Side-chain swaps in a minibinder against an HNH nuclease domain-containing protein

The target was an HNH nuclease domain-containing protein, or possibly a single domain of it. Its site combined short helical stretches with loops and presented hydrophobic, polar and basic side chains.

Target sequence: MQKGQRLWSREELILAINLYCKLPFGKIHTRNQDVINLAKLINRTPGSVAYKLVNFASLDPSLQARGIKGAYNTSKLDRAVWEDFYQNWEEAAYQSEILLDKYRNGLSIQNQENTASLKEGKDQSILSKTRINQHFFRNTILASYNNTCCITGIQEKELLIAGHILPWSQSKENRLNPRNGLLINNLHDKAFENGLFTITPDYRIVVSNRLRLSKSSAIKSFFLTYHDKQIILPSKFLPDPEFLKYHNKERFRE

Starting 84-residue minibinder: MTKEEKDKKFYKEILKKILKLIKKADKPNQESIKKIEDIIKNDDLDKQTLRELLIYVKVSEFGKLKDMEEYDKLMDELYDRIQK

The predicted pose of the binder on its target:
């Protein structure tokens, strides 16, 4: 932070957390174009932005569990804004994307939003919110896993989805919670959803007996090779062990 | 030399350079030094271990080194190589 720099506002912190979620952890540095772009948007240096993003990482419970020491230079406001995301991911993610759009496009787009019609504006706003949140969740999970399938290591994004540990219908409050997400290829996601394998709270893959008894060489190759191996862990938002316990008990089939 | 042996040699070389930069700080972080030294000594150069190290070092050392530009460059090289 340059000398004489102003305190971080709530809006600036929301934008920083938005970027933290969507940026692969190893790309948090001053030369990253998204870091540079945010710095320009809020009239700060890239170093100031990168430092703030690293400070937010120290608040991440999954990083704390990995032995990362506590926050170094976080303010009360930093923690409050961080906790707002964790209290309601759906609303916080949406509002952060709306705020980002306002900063990128200036005030002219906001004036049009203020004149939206009653019914049609609401319907388009609901559809926009759903798309914005789906994009946010996918981008966050892609970034957390550095575009790498947690089972196979596949990095072709076209083959990967942001899957859910707790099913969409089971937990409304966790639908956008990144700790409820896995970056996973479509075949393994389908198998996970159908309980043909699970992931233990210590992140090991357990393949069902149904698949282990299969005579298919493809099933052996695609699933049995991963049995009892640890998943490729994300750098942020480590899967919540309680969500994994649910899948183990309620979804996994012997 | 296999790809795995080439990768491990590359990781070890980069870690030694990063270690030198950390040791040059005004107040070198002894925990970071020990973690890197233990990984090199024990030859614990698998990708998962290195990913965990990168997370720790990034949080612990950011903004604390005299040559942050060279540090960031080395961290980028390591991060990119681990992904391949």
């Amino acid at each position: 932070m340059q000398k004489g720099q102003r305190l971080w506002s709530r809006e600036e912190l929301i934008l920083a957390i938005n970027l933290y979620c969507k940026l692969p952890f190893g790309k948090i540095h001053t030369r990253n174009q998204d870091v540079i772009n945010l710095a320009k948007l809020i009239n700060r240096t890239p170093g100031s932005v990168a430092y703030k993003l690293v400070n937010f990482a120290s608040l991440d419970p999954s990083l704390q569990a990995r032995g990362i020491k506590g926050a170094y230079n976080t303010s009360k406001l930093d923690r409050a804004v961080w906790e707002d995301f964790y209290q309601n991911w759906e609303e916080a993610a949406y509002q952060s994307e709306i705020l980002l759009d306002k900063y990128r496009n200036g005030l002219s787009i906001q004036n049009q939003e203020n004149t939206a019609s009653l019914k049609e504006g609401k319907d388009q706003s609901i559809l926009s919110k759903t798309r914005i949140n789906q994009h946010f969740f996918r981008n966050t999970i892609l970034a957390s896993y550095n575009n790498t399938c947690c089972i196979t290591g596949i990095q072709e994004k076209e083959l990967l989805i942001a899957g859910h540990i707790l099913p969409w219908s089971q937990s409304k409050e966790n639908r956008l919670n990144p700790r409820n997400g896995l970056l996973i290829n479509n075949l393994h996601d389908k198998a996970f959803e159908n309980g043909l394998f699970t992931i233990t709270p210590d992140y090991r893959i357990v393949v069902s007996n149904r698949l282990r008894l299969s005579k298919s060489s493809a099933i052996k190759s695609f699933f049995l090779t991963y049995h009892d191996k640890q998943i490729i862990l994300p750098s942020k938002f480590l899967p919540d062990p309680e969500f994994l316990k649910y899948h183990n008990k309620e979804r996994f089939r012997e | 030399m296999t790809k795995e042996e080439k990768d491990k040699k590359f990781y070890k070389e980069i870690l030694k350079k990063i270690l030198k930069l950390i040791k040059k700080a005004d107040k070198p972080n002894q925990e970071s030094i020990k973690k890197i030294e233990d990984i090199i000594k024990n030859d614990d150069l698998d990708k998962q271990t290195l990913r965990e190290l990168l997370i720790y070092v990034k949080v612990s050392e950011f903004g604390k080194l005299k040559d942050m530009e060279e540090y960031d460059k080395l961290m980028d090289e390591l991060y990119d190589r681990i992904q391949k």

All structures and outcomes here came from computation, not measurement. The binder faced the site with helices 3 and 4 and the loop between them. Swaps were always in the binder, and each variant was compared with the parent sequence, meaning the best design up to that point.

The variant p.Ile55Phe + p.Lys64Arg ranked far lower and was discarded. Ile55 had rested against target Phe25, Leu63, Ile68 and Ser235, while Lys64 only grazed target Tyr72. The variant could not be placed reliably, so crowding by the new ring was only a possible cause.

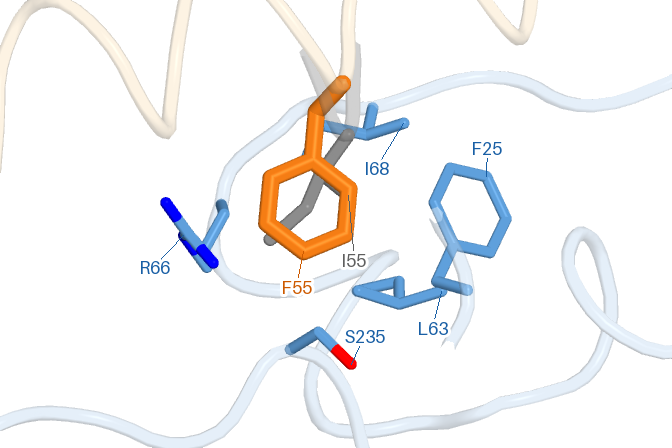
The p.Ile55Phe swap near target Phe25, Leu63, Ile68 and Ser235, with the old side chain gray, the new one orange and target residues blue. Only one of the repeated predictions is pictured each time, with dashes for its possible hydrogen bonds; some don't hold up in repeat predictions, and the text doesn't count them.

With p.Tyr79Trp + p.Gln83Phe, the modelled interaction got stronger, and this became the parent sequence. Tyr79 had contacted target Gly26, Lys27 and Asn146; Trp79 lay against target Phe25 and Gly26. Phe83 gave up glutamine's hydrogen bond to target Asn146 but stayed against that residue and kept a backbone bond to target Gln155. Broader aromatic surfaces may have outweighed the lost hydrogen bonds, though neither swap was tested alone.

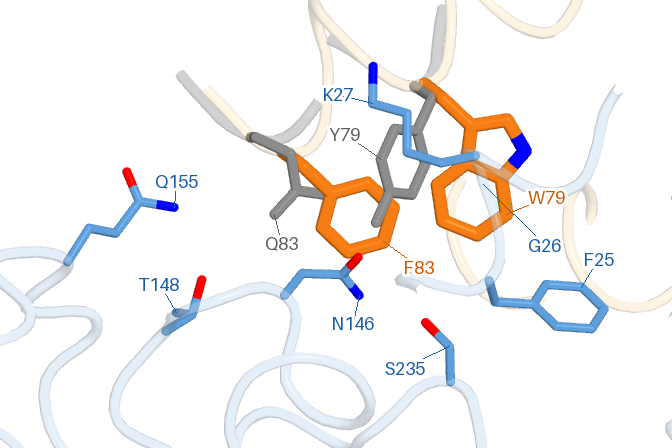
The p.Tyr79Trp + p.Gln83Phe swaps beside target Phe25, Gly26, Asn146 and Gln155.

The pair p.Lys58Phe + p.Trp79Glu was computed to be highly unfavorable and gave no dependable complex. Lys58 had touched target Phe25 and donated a hydrogen bond to the target Ile28 backbone, which a phenyl ring cannot do. Glutamate also removed the broad ring at binder position 79. Either loss could have mattered.

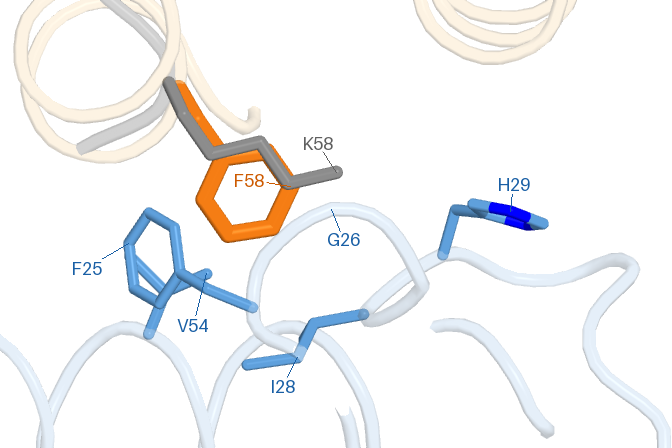
The p.Lys58Phe swap near target Phe25 and Ile28.

Binding was predicted to be weaker for p.Ile55Thr + p.Lys84Phe. Thr55 kept target Phe25 and exchanged target Ser235 for Ile68, and Phe84 leaned on target Gln155, which lysine had only brushed. A smaller, partly polar side chain at 55 probably suited its hydrophobic neighbors less well.

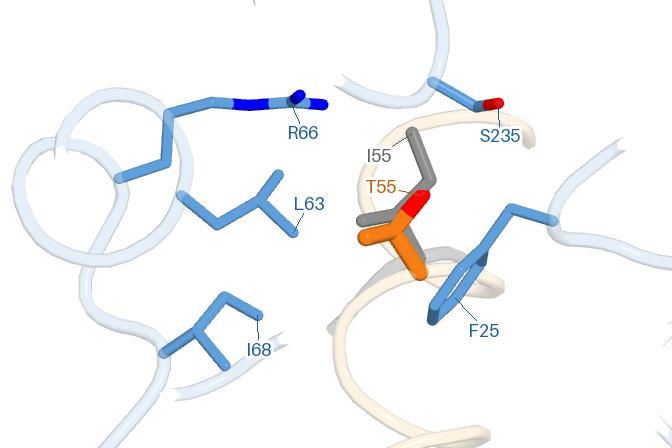
The p.Ile55Thr swap among target Phe25, Ile68 and Ser235.

The variant p.Tyr56Leu + p.Lys58Leu ranked lower. Like tyrosine, Leu56 hardly reached the target. Leu58 met target Phe25 and Val54 but lost lysine's hydrogen bond to the target Ile28 backbone, suggesting that hydrophobic contact did not replace the amine.

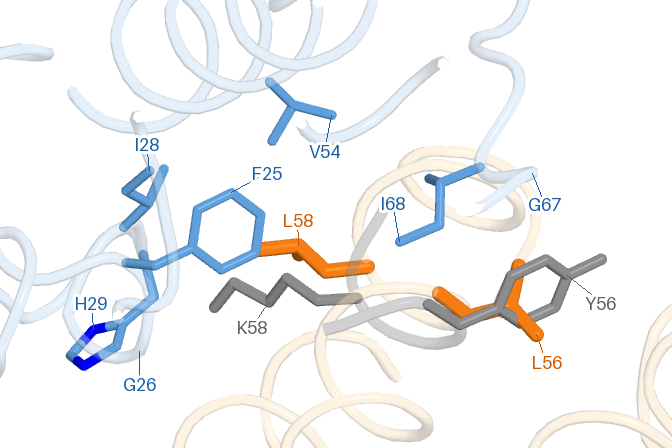
The p.Tyr56Leu + p.Lys58Leu swaps near target Phe25, Ile28, Val54 and Ile68.

The combination p.Ile55Leu + p.Phe62Met was predicted to bind more tightly and was adopted as the parent sequence. Leu55 added target Ile68 to the existing contacts with target Phe25 and Ser235. Met62 held target Tyr51 and Val54 but let go of Ala50. Leucine, branching farther from the backbone than isoleucine, may have fitted better, although the gain belonged to the pair.

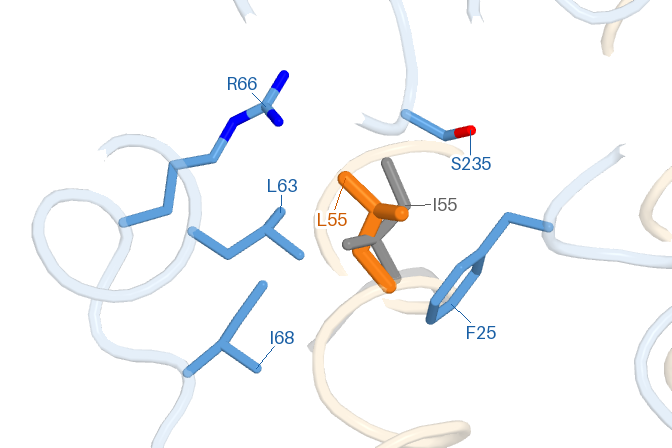
The p.Ile55Leu swap among target Phe25, Ile68 and Ser235.

For p.Tyr56Arg + p.Met75Tyr, the modelled interaction got much stronger, making this the new parent sequence. Tyr56 had only skimmed the target, whereas Arg56 hydrogen-bonded to the backbone of target Arg66 and Gly67, a fitting role for a long donor side chain. Met75 had lacked a steady partner, but Tyr75 lay on target Gly26, where the absence of a side chain leaves backbone open to a ring. Engaging both underused positions plausibly explained the gain.

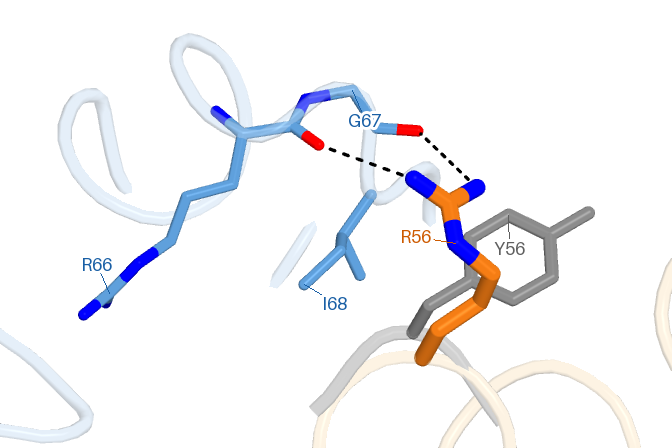
The p.Tyr56Arg swap beside target Arg66, Gly67 and Ile68.

The swaps p.Asp76Tyr + p.Phe83Pro ranked far lower, with no trustworthy placement on the target. Asp76 had hydrogen-bonded to target His29, and Phe83 had covered target Asn146 and Thr148. Tyrosine removed a compact, charged acceptor, while proline removed an aromatic ring and may have distorted the helix end.

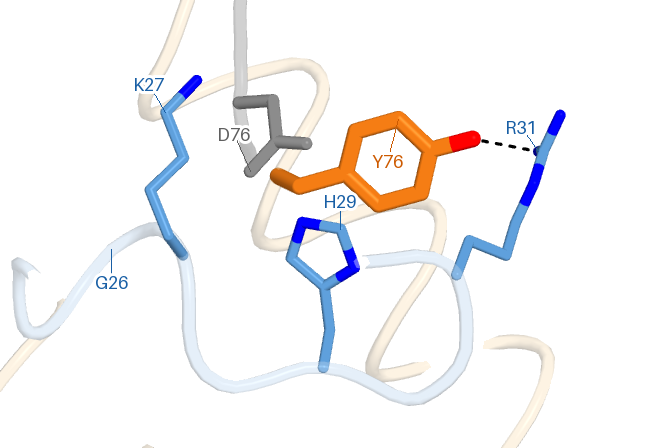
The p.Asp76Tyr swap near target Lys27, His29 and Arg31.

The variant p.Asp72Gln + p.Trp79His was computed to be unfavorable. Gln72 stayed against target His29 and added a hydrogen bond to the target Gly26 backbone. In the parent sequence, Trp79 had spanned target Gly26, Lys27 and Asn146 and hydrogen-bonded to the last; His79 scarcely reached Asn146. The smaller ring was the likelier liability.

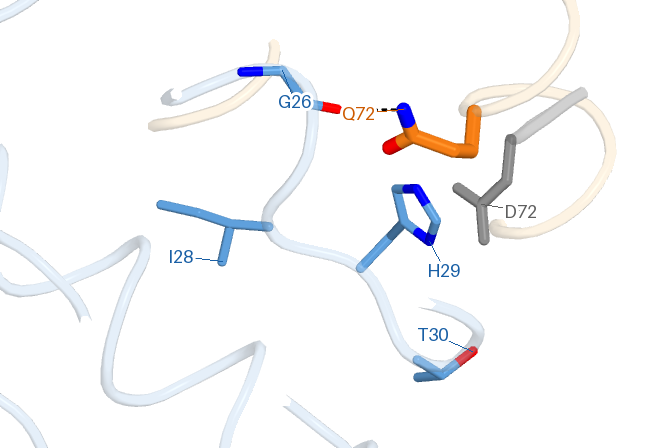
The p.Asp72Gln swap beside target Gly26 and His29.

With p.Met62Ile + p.Phe83Tyr, the ranking was essentially unchanged, so the parent sequence stayed. Ile62 kept target Tyr51 and Val54 while trading Ile28 for Ala50. Tyr83 preserved the contacts with target Asn146 and Thr148 and added Ile232. Both positions seemed to tolerate similar side chains, unless opposite effects cancelled.

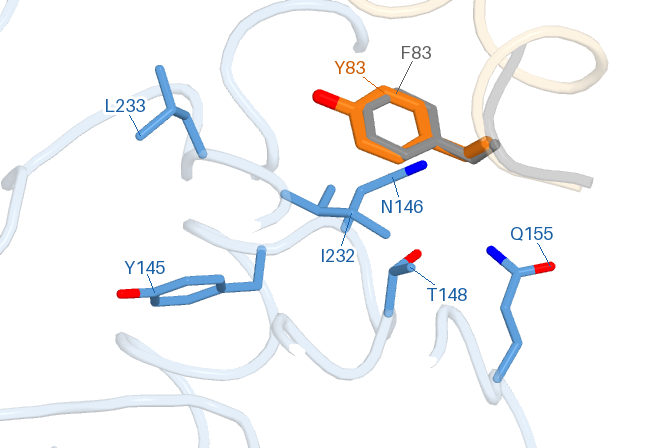
The p.Phe83Tyr swap near target Asn146, Thr148 and Ile232.

Much weaker binding was predicted for p.Gln48Asn + p.Gly63Ala. Asn48 retained glutamine's contact with target Leu233 and gained a hydrogen bond to target Gln230. Ala63 grazed target Tyr72, where glycine had had no steady partner. These contacts did not explain the drop. The binder's loop may have needed glycine's flexibility, since neighboring Met62 lost target Ile28.

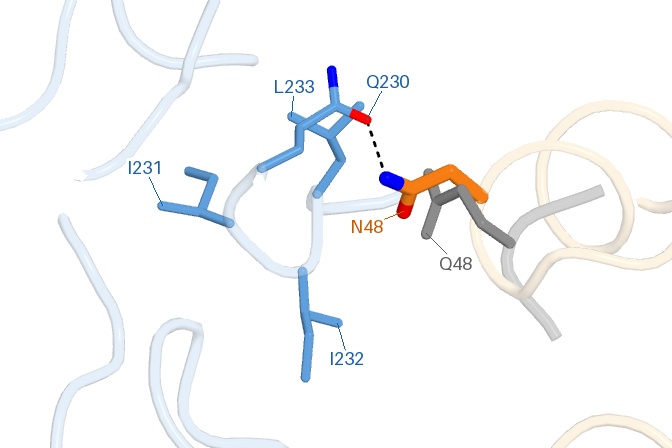
The p.Gln48Asn swap beside target Gln230 and Leu233.

The modelled interaction weakened with p.Val59Ala + p.Asp76Ile. Val59 had nestled among target Phe25, Val54, Ile68 and Gly70, but Ala59 reached only target Gly70 and Ala71. Ile76 still touched target His29 without aspartate's hydrogen bond. Lost hydrophobic filling and lost polar pairing could both have contributed.

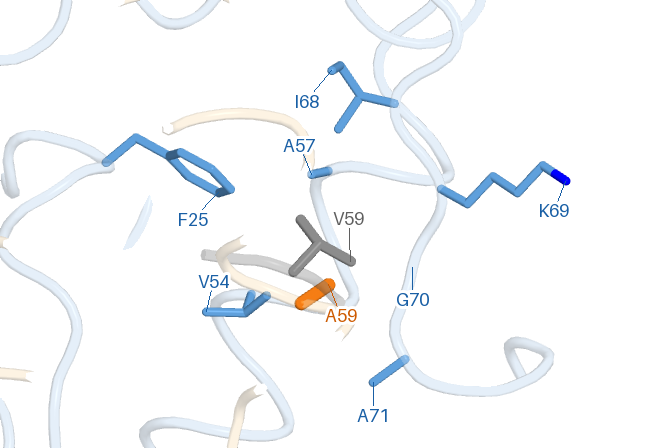
The p.Val59Ala swap among target Phe25, Val54, Ile68, Gly70 and Ala71.

The pair p.Met62Phe + p.Trp79Thr ranked far lower. Phe62 kept target Tyr51 and Val54, exchanged Ile28 for Ala50 and made a backbone hydrogen bond to target Tyr72. Thr79 retained only a faint touch on target Asn146, and binder Lys58 lost target Gly26 and Val54. Since Phe62 remained well engaged, suspicion fell mainly on the missing tryptophan.

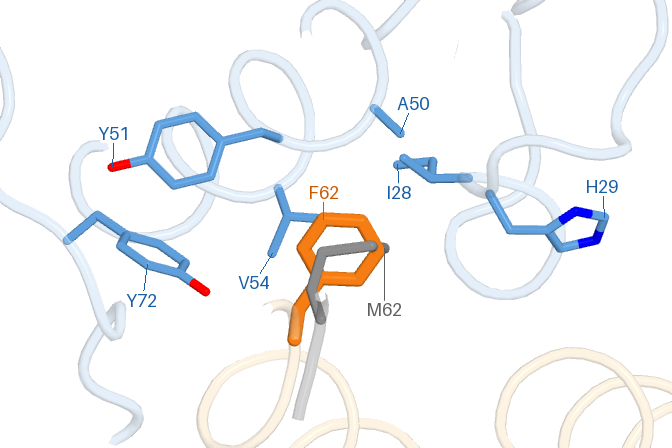
The p.Met62Phe swap near target Ala50, Tyr51, Val54 and Tyr72.

The variant p.Leu55Ile + p.Phe83Leu was predicted to bind more weakly. Ile55 kept target Phe25 and Ser235 but lost leucine's reach to Arg66 and Ile68. Leu83 stayed on target Asn146 and made a backbone bond to Gln155, but left Thr148. Both replacements appeared to cover the target less fully.

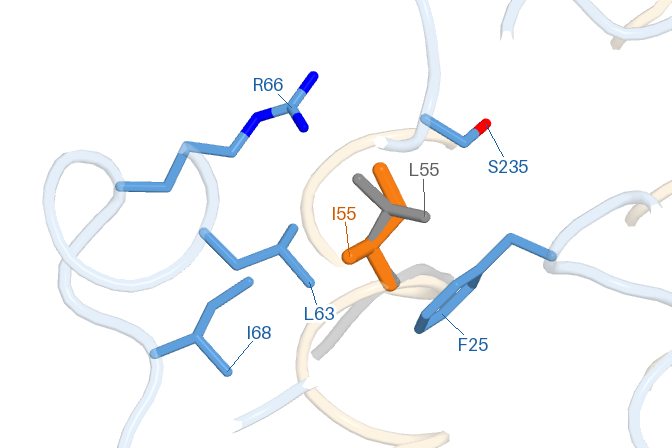
The p.Leu55Ile swap near target Phe25, Arg66, Ile68 and Ser235.

The combination p.Leu55Ile + p.Trp79Tyr was computed to be strongly unfavorable. Ile55 again lost target Arg66 and Ile68, this time touching Leu63. Tyr79 kept target Gly26 and Asn146 but lost the Lys27 contact and the hydrogen bond to Asn146. Given the shared swap at 55, the steeper fall suggested that replacing Trp79 with tyrosine cost more than replacing Phe83 with leucine.

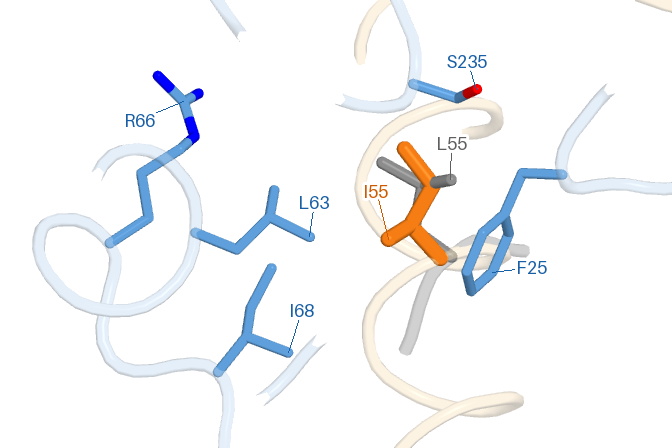
The p.Leu55Ile swap among target Phe25, Leu63, Ile68 and Ser235.

With p.Arg51Val + p.Val59Leu, the modelled interaction got much weaker. Binder position 51 was marginal with either side chain. Leu59 kept target Phe25, Val54 and Gly70 but lost Ile68, while binder Leu55 and Lys58 lost target Ser235 and Gly26, respectively. The longer side chain may have displaced helix 3, although an effect of removing arginine could not be excluded.

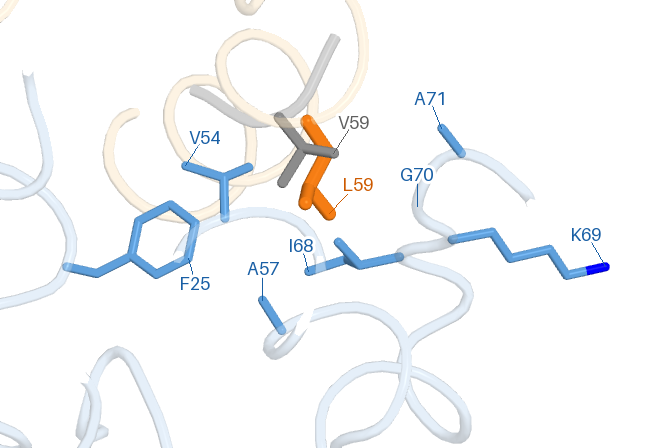
The p.Val59Leu swap among target Phe25, Val54, Ile68 and Gly70.

The swaps p.Asp72Ala + p.Lys84Arg ranked lower. Ala72 touched target His29 as aspartate had, and Arg84, like lysine, only brushed target Gln155. Binder Met62 lost target Ile28 and Phe83 lost target Thr148, but the contacts at the swapped positions offered no clear explanation.

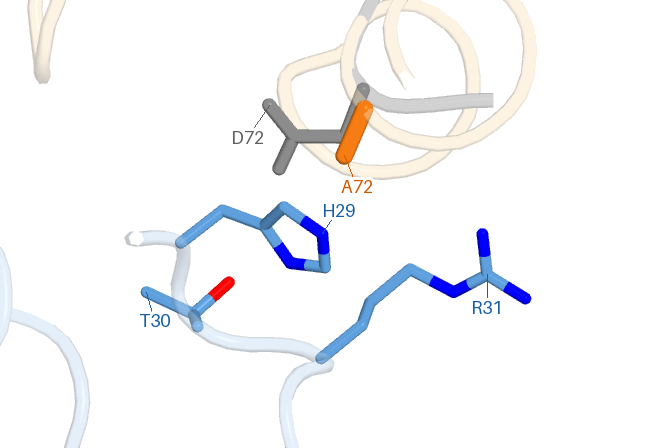
The p.Asp72Ala swap near target His29, Thr30 and Arg31.

The best design overall carried p.Ile55Leu + p.Tyr56Arg + p.Phe62Met + p.Met75Tyr + p.Tyr79Trp + p.Gln83Phe. It ranked far higher than the start, and its interface was predicted with confidence.

Final sequence: MTKEEKDKKFYKEILKKILKLIKKADKPNQESIKKIEDIIKNDDLDKQTLRELLLRVKVSEMGKLKDMEEYDKLYDELWDRIFK

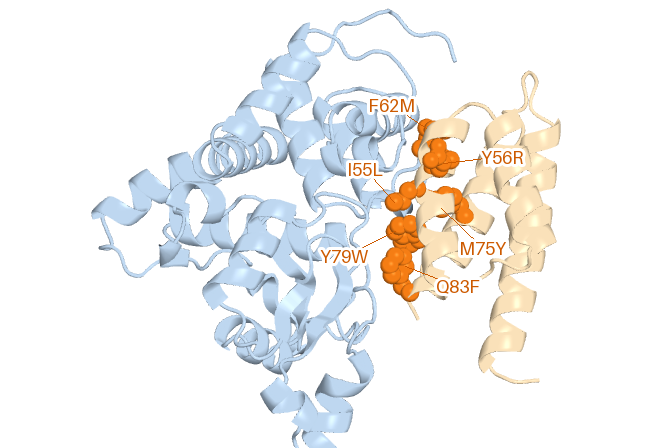
The final complex, with the target pale blue, the binder pale orange and side chains that differ from the start as orange spheres.

Because swaps came in pairs, the preferences at single positions remained inferences. Along binder helix 3, the predictions favored closely fitted aliphatic side chains, Leu55 and Val59, against target Phe25 and Ile68. Beside them they favored long donors to the target backbone: Arg56 for Arg66 and Gly67, and Lys58 for Gly26 and Ile28. In the binder's loop, methionine or isoleucine at 62 suited target Tyr51 and Val54, with glycine retained at 63.

Along helix 4, the predictions favored aromatic rings: Tyr75 over target Gly26, Trp79 across target Gly26, Lys27 and Asn146, and phenylalanine or tyrosine at 83 on target Asn146 and Thr148. They also favored keeping binder Asp72 and Asp76 beside target His29. Binder Glu52 and Asp80 formed salt bridges with target Arg66 and Lys27 but were never varied. The changes to avoid, judging by the predictions, were smaller side chains at 79, hydrophobic replacements for Lys58 or Asp76, proline at 83, and departures from the size and branching of Leu55 and Val59.